Reshaping a three-helix minibinder against a TatD family hydrolase

The starting design was a 65-residue, three-helix minibinder set against a loop-rich patch of a TatD family hydrolase from Bacteroidota.

Target sequence: MFVDTHSHIYSPEFNIDRTEVVNRATTSGIKKIVLPNIDSSSIKPMLDLSASYPNVCYPLIGLHPTSVKEDFRNELEIVRFWLDRHQFFGIGEIGLDLFWDQTFVEEQTEVFRVQLQWAKERKLPVVIHVRDSFEEVFEEVGKAADENLRGVFHSFTGTLKQAEQIINWGFKLGVNGIVTFKNAGVDKVIAQIDPKHLLLETDSPYLAPVPFRGKRNESAHIIQVAAKVAELHNTTPEEIAEITTKNAEEMFGI

Starting binder: DDDDDDDEDDPIMDEIMVQFGGNRAALRAFAAHIAEQLRRMPDSNSPRARRFRRILRRLRRELAQ

The binder's acidic first helix lay along the target's Phe181, Tyr206, Arg131 and Arg213, while side chains from all three helices gathered around the target's Phe99 and Trp100. All structures and binding outcomes here were computed from models of the complex, not measured. Each variant was built on, and compared with, the best design so far, called the parent.

The first replacement was E15Q. The binder's Glu15 formed a salt bridge with the target's Arg131 and rested against its Tyr206 and Leu207. Should the binder carry E15Q, its predicted affinity would fall sharply. No reliable pose emerged, and the starting design remained the parent. Glutamine keeps glutamate's size but drops its charge, so the salt bridge was probably what mattered.

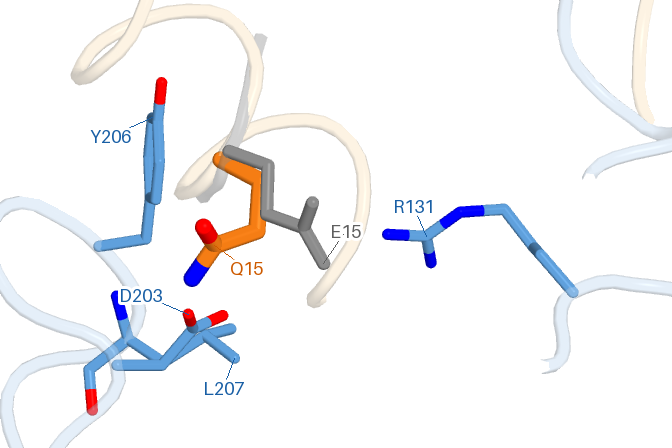
E15Q laid onto the earlier pose near the target's Arg131, Tyr206 and Leu207, with the old side chain gray, the new one orange and target residues blue. Here and below, any dashes link polar atoms that lie close in one sampled model; the text goes by what most predictions agree on, which may be fewer bonds.

D9Y replaced an aspartate that paired with the target's Arg213 and hydrogen-bonded to the backbone of its Lys182 and Asn183. With D9Y, the modelled hold on the target loosened greatly. The complex could not be placed with confidence, and the variant was dropped. A bulky, neutral ring presumably could not stand in for a small carboxylate in this polar spot.

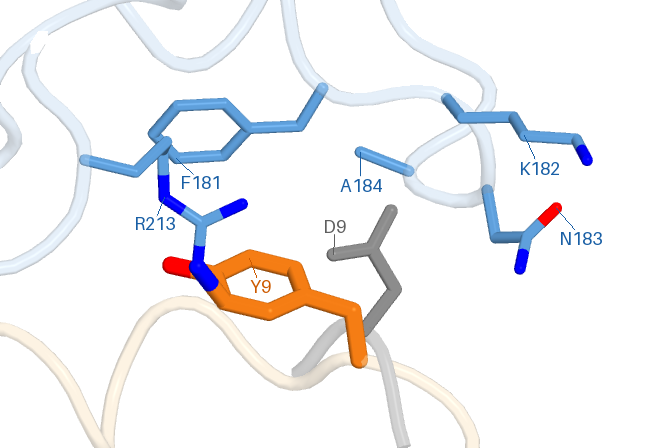
D9Y beside the target's Lys182, Asn183 and Arg213.

Q19R changed a glutamine that only grazed the target's Tyr206. With Q19R, the binder was predicted to hold the target more firmly, and this variant became the parent. The arginine lay against the target's Trp100 and Tyr206, while the binder's Glu15 traded contact with Leu207 for Trp100. Arginine's reach and flat, charged tip often suit aromatic rings, which may explain the gain.

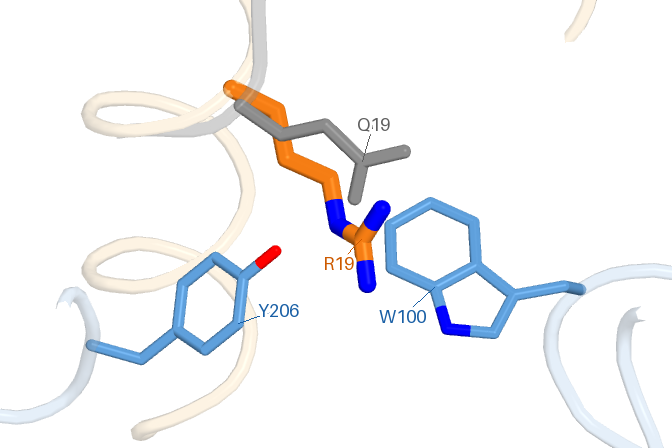
Q19R with the target's Trp100 and Tyr206.

N23S altered a binder loop residue with no lasting target contact. Given N23S, the model expected diminished binding, so the parent stayed. The binder took a different pose, with the serine just brushing the target's Arg131. The contacts do not explain the loss, though the asparagine may have helped shape the loop.

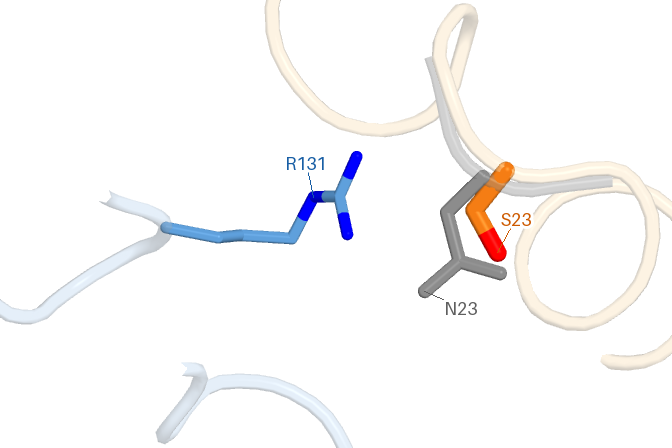
N23S near the target's Arg131, with the old binder laid onto the new pose.

Next came P11I+I12T. The binder's Pro11 touched the target's Ile178 and Phe181, and its Ile12 touched Phe99, Trp100 and Arg131. Should the binder carry both, its predicted affinity would hold roughly steady, and the pair was not kept. Ile11 rested on Phe181, while Thr12 retained the aromatic contacts and hydrogen-bonded to Arg131. The pose shifted, bringing the binder's Ile34 and Phe52 onto Trp100 and parting its Asp9 from the target's Asn183 and Arg213.

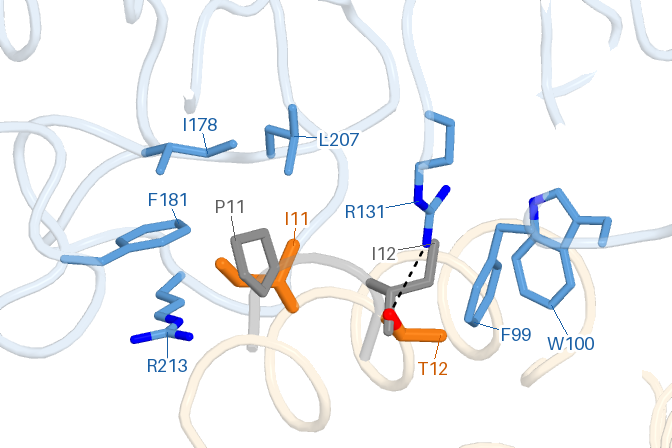
P11I+I12T among the target's Phe99, Trp100, Arg131, Ile178 and Phe181.

P11I was then tried alone, again removing the proline beside the target's Ile178 and Phe181. With P11I, the computed hold tightened, making this the new parent. Ile11 sat on Phe181 and the pose shifted, with the binder's Asp7 taking over from Asp9 at the target's Asn183 and Arg213, and its His33 reaching the target's Asp101. Isoleucine probably offered a well-sized hydrophobic surface and a more regular helix. By comparison, I12T seems to have cancelled this gain despite its hydrogen bond.

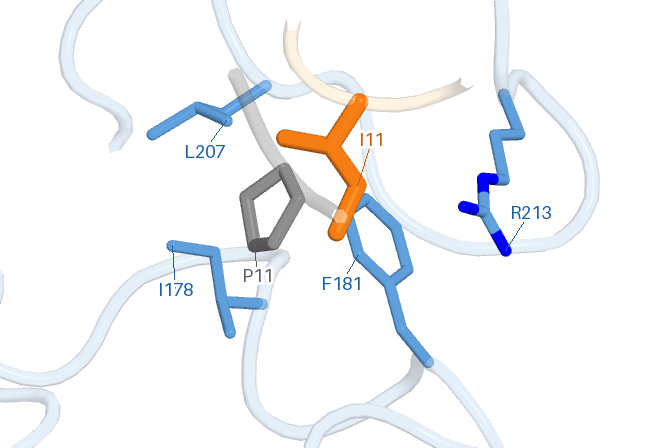
P11I beside the target's Ile178 and Phe181.

Q37V shortened a second-helix glutamine that leaned on the target's Asp101. With Q37V, the modelled binder held the target about as firmly, and the parent was retained. Valine barely reached the target's Trp100 and Asp101, and the binder's Arg19 gained a hydrogen bond to the target's Tyr206. The glutamine's contact apparently contributed little.

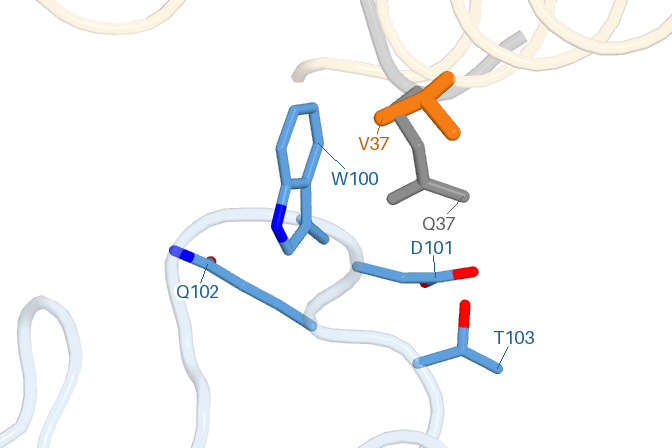
Q37V near the target's Trp100 and Asp101.

Q37K put a positive charge in place of that same glutamine beside the target's Asp101. Given Q37K, the model expected essentially unaltered binding, so Gln37 stayed. Lysine made a salt bridge with Asp101, but the binder's His33 lost touch with that residue and its Phe52 left the target's Trp100. Those losses may have offset the bridge, or this position may simply matter little.

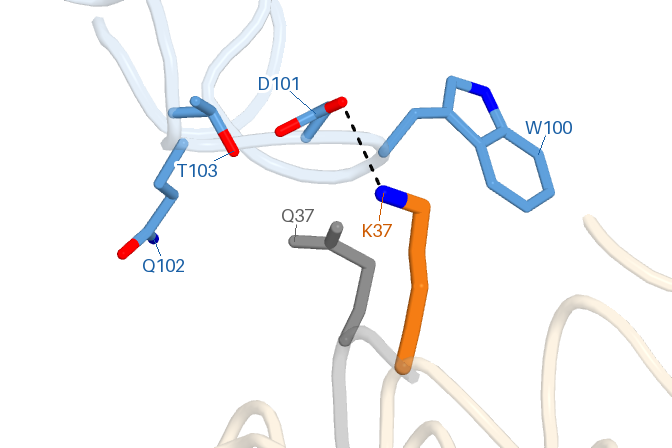
Q37K near the target's Asp101.

F30Y added a hydroxyl to a ring that packed against the target's Trp100. Should the binder carry F30Y, its predicted affinity would fall, and the replacement was discarded. Tyrosine still met Trp100, but the binder's Ile34 and Phe52 no longer did. Its Asp7 gained a backbone hydrogen bond with the target's Asn183, while its Glu8 came close to the target's like-charged Asp132. The hydroxyl likely disturbed the hydrophobic cluster around the tryptophan.

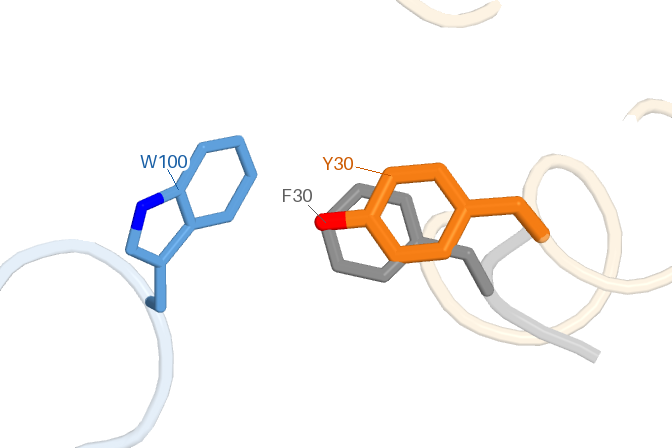
F30Y against the target's Trp100.

I34L exchanged another binder residue touching the target's Trp100 for its isomer. With I34L, the computed hold was practically unchanged, and the parent stood. Leucine made the same contact, suggesting that the exact branching was unimportant here.

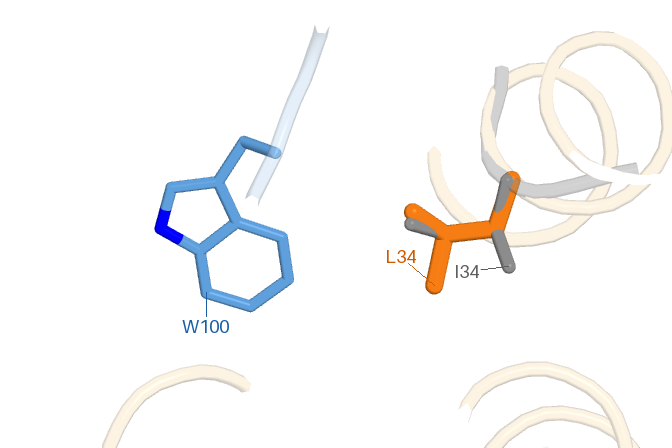
I34L against the target's Trp100.

R19W replaced the binder's arginine, which by now rested on the target's Tyr206 alone. With R19W, the binder was predicted to hold the target far less firmly, so Arg19 remained. Tryptophan also lay against Tyr206, leaving the drop unexplained by contacts. Arginine's charge or flexibility may have counted for more than ring surface.

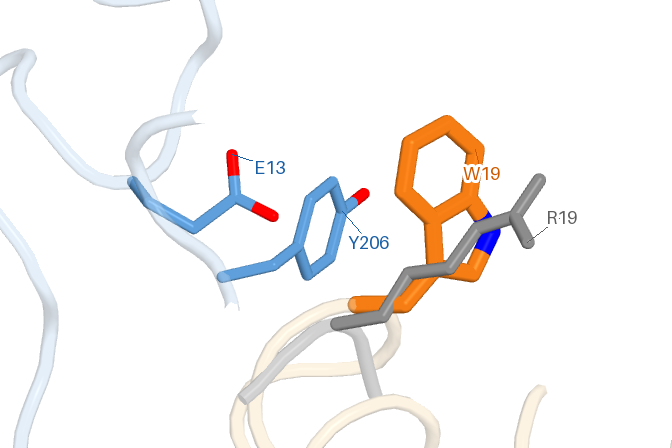
R19W near the target's Glu13 and Tyr206.

I11F enlarged the binder side chain on the target's Phe181. Given I11F, the model expected weaker binding, and Ile11 was kept. Phenylalanine reached the same partner and gained no others. Since isoleucine also outperformed proline, the site seems to prefer a medium-sized aliphatic group.

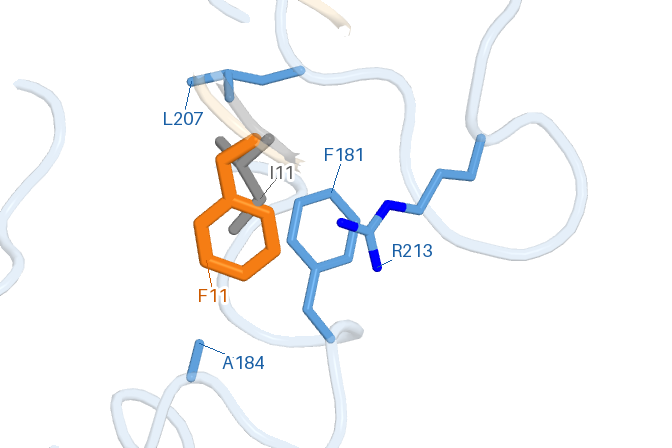
I11F beside the target's Phe181 and Leu207.

I16Y+R48V changed two helices at once. The binder's Ile16 sat on the target's Trp100, while its Arg48 hydrogen-bonded to the backbone of the target's Phe99 and touched Gln102. Should the binder carry this pair, its predicted affinity would fall steeply, and neither replacement went forward. Tyr16 packed against Trp100 and hydrogen-bonded to it, but Val48 made no stable contact. Either the lost backbone bond or crowding by tyrosine could have been responsible.

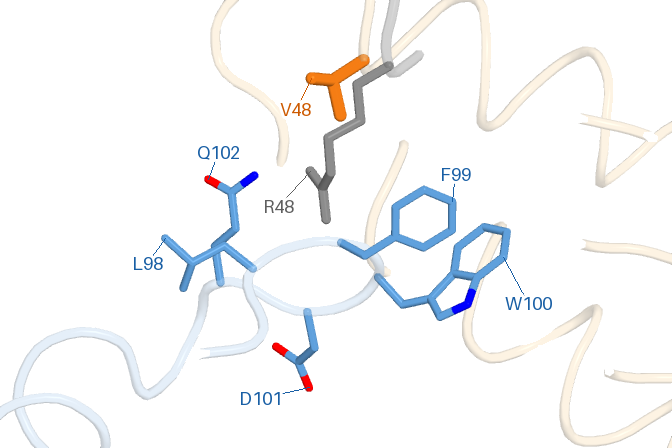
R48V near the target's Phe99 and Gln102.

In D7E+I34F, the outgoing aspartate touched the target's Asn183 and paired with its Arg213, and the outgoing isoleucine lay on its Trp100. With this pair, the modelled hold tightened, and the variant became the parent. Glu7 kept both partners and also reached the target's Ala184, while Phe34 packed on Trp100. The binder's Arg48 added a bond to the target's Leu98 backbone, although its His33 and Phe52 lost their contacts with Asp101 and Trp100, respectively. Longer reach and broader aromatic packing are both plausible causes, but neither replacement was tried alone.

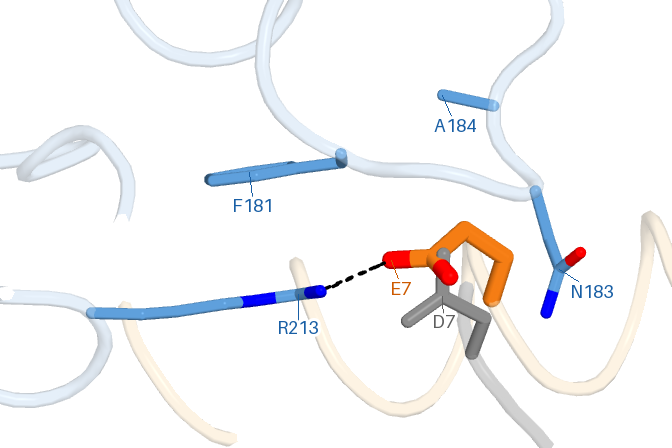
D7E beside the target's Asn183, Ala184 and Arg213.

R39A trimmed a second-helix arginine that had no persistent contact with the target. With R39A, the binder was predicted to hold the target about as firmly, and it was not adopted. Alanine made no contact either, as would fit a position outside the interface.

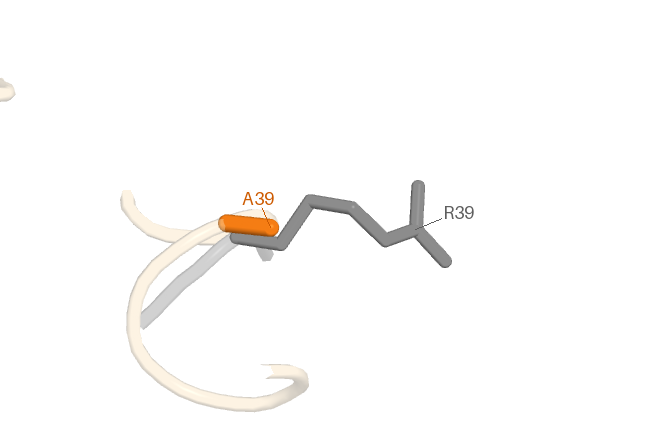
R39A, with no target residue close enough to be drawn.

D14Y removed a binder salt bridge to the target's Arg213. Given D14Y, the model expected much the same binding, so Asp14 stayed. Tyrosine lay against the target's Tyr206, Gly214 and Lys215 and hydrogen-bonded to the backbone of Lys215 and Arg216. Other contacts came and went, with the binder's Val18 leaving the target's Pro205. The new interactions may have roughly repaid the lost ones, especially with the binder's Glu7 still paired to Arg213.

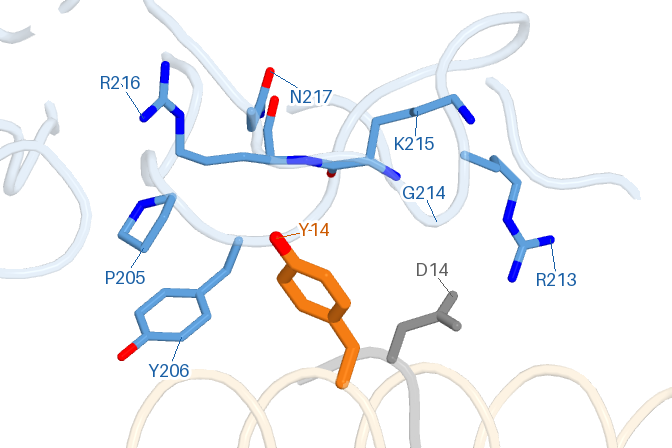
D14Y beside the target's Tyr206 and its loop from Arg213 to Asn217.

R51Y replaced a third-helix arginine resting on the target's Phe99. Should the binder carry R51Y, its predicted affinity would drop sharply, and the parent was kept. Tyrosine found no steady partner, and the binder's Arg48 lost its bond to the target's Leu98 backbone. The flexible arginine probably covered Phe99 in a way the rigid ring could not.

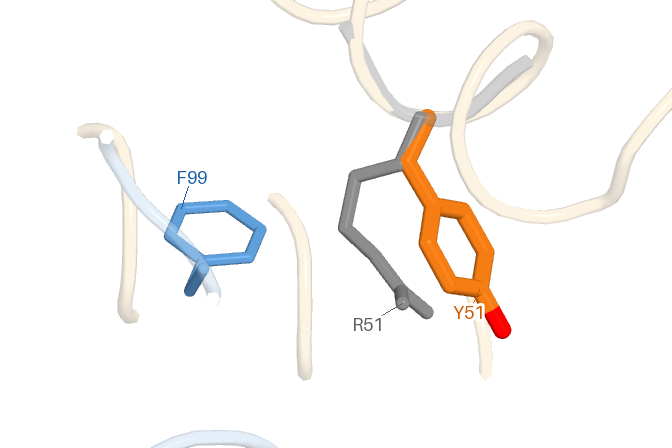
R51Y near the target's Phe99.

I12L+F52H altered the binder's Ile12, which touched the target's Phe99 and Trp100, and its Phe52, which touched Phe99. With this pair, the computed hold loosened, and the variant was set aside. Both new residues kept those partners, and the binder's His33 and Phe34 even gained contacts. Leucine's shape or histidine's polarity may have suited the cluster less well, but the two effects could not be separated.

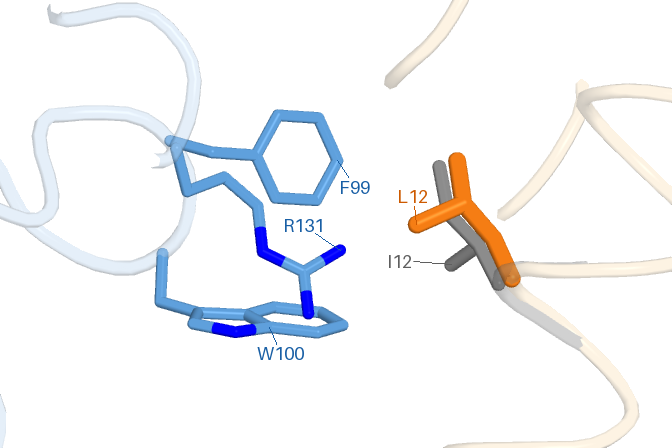
I12L beside the target's Phe99, Trp100 and Arg131.

The best design overall carried D7E+P11I+Q19R+I34F. It had a confidently modelled interface and was predicted to bind far better than the start.

Final binder: DDDDDDEEDDIIMDEIMVRFGGNRAALRAFAAHFAEQLRRMPDSNSPRARRFRRILRRLRRELAQ

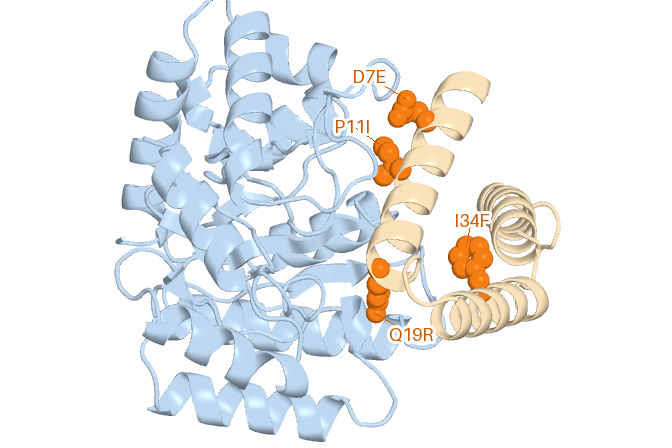
The final complex, with the target pale blue, the binder pale orange and side chains that differ from the start as orange spheres.

For this target, the predictions favor hydrophobic cover for its Phe99 and Trp100, supplied by the binder's Ile12, Ile16, Phe30, Phe34 and Phe52, with Arg51 lying on Phe99 and Arg48 bonding to the nearby backbone. They favor acidic partners for the target's arginines, above all the binder's Glu15 at Arg131, supported by Glu8 there and by Glu7 and Asp14 at Arg213. The target's Phe181 was best served by isoleucine at binder position 11, and its Pro205 and Tyr206 were covered by the binder's Val18. Arginine was preferred at binder position 19, even though it kept no steady contact in the final model.

Binder positions 14, 37 and 39 tolerated the changes tried. The predictions argue against neutralizing Glu15, adding a hydroxyl at position 30, putting serine at loop position 23, or introducing aromatic rings at positions 9, 11, 19 and 51.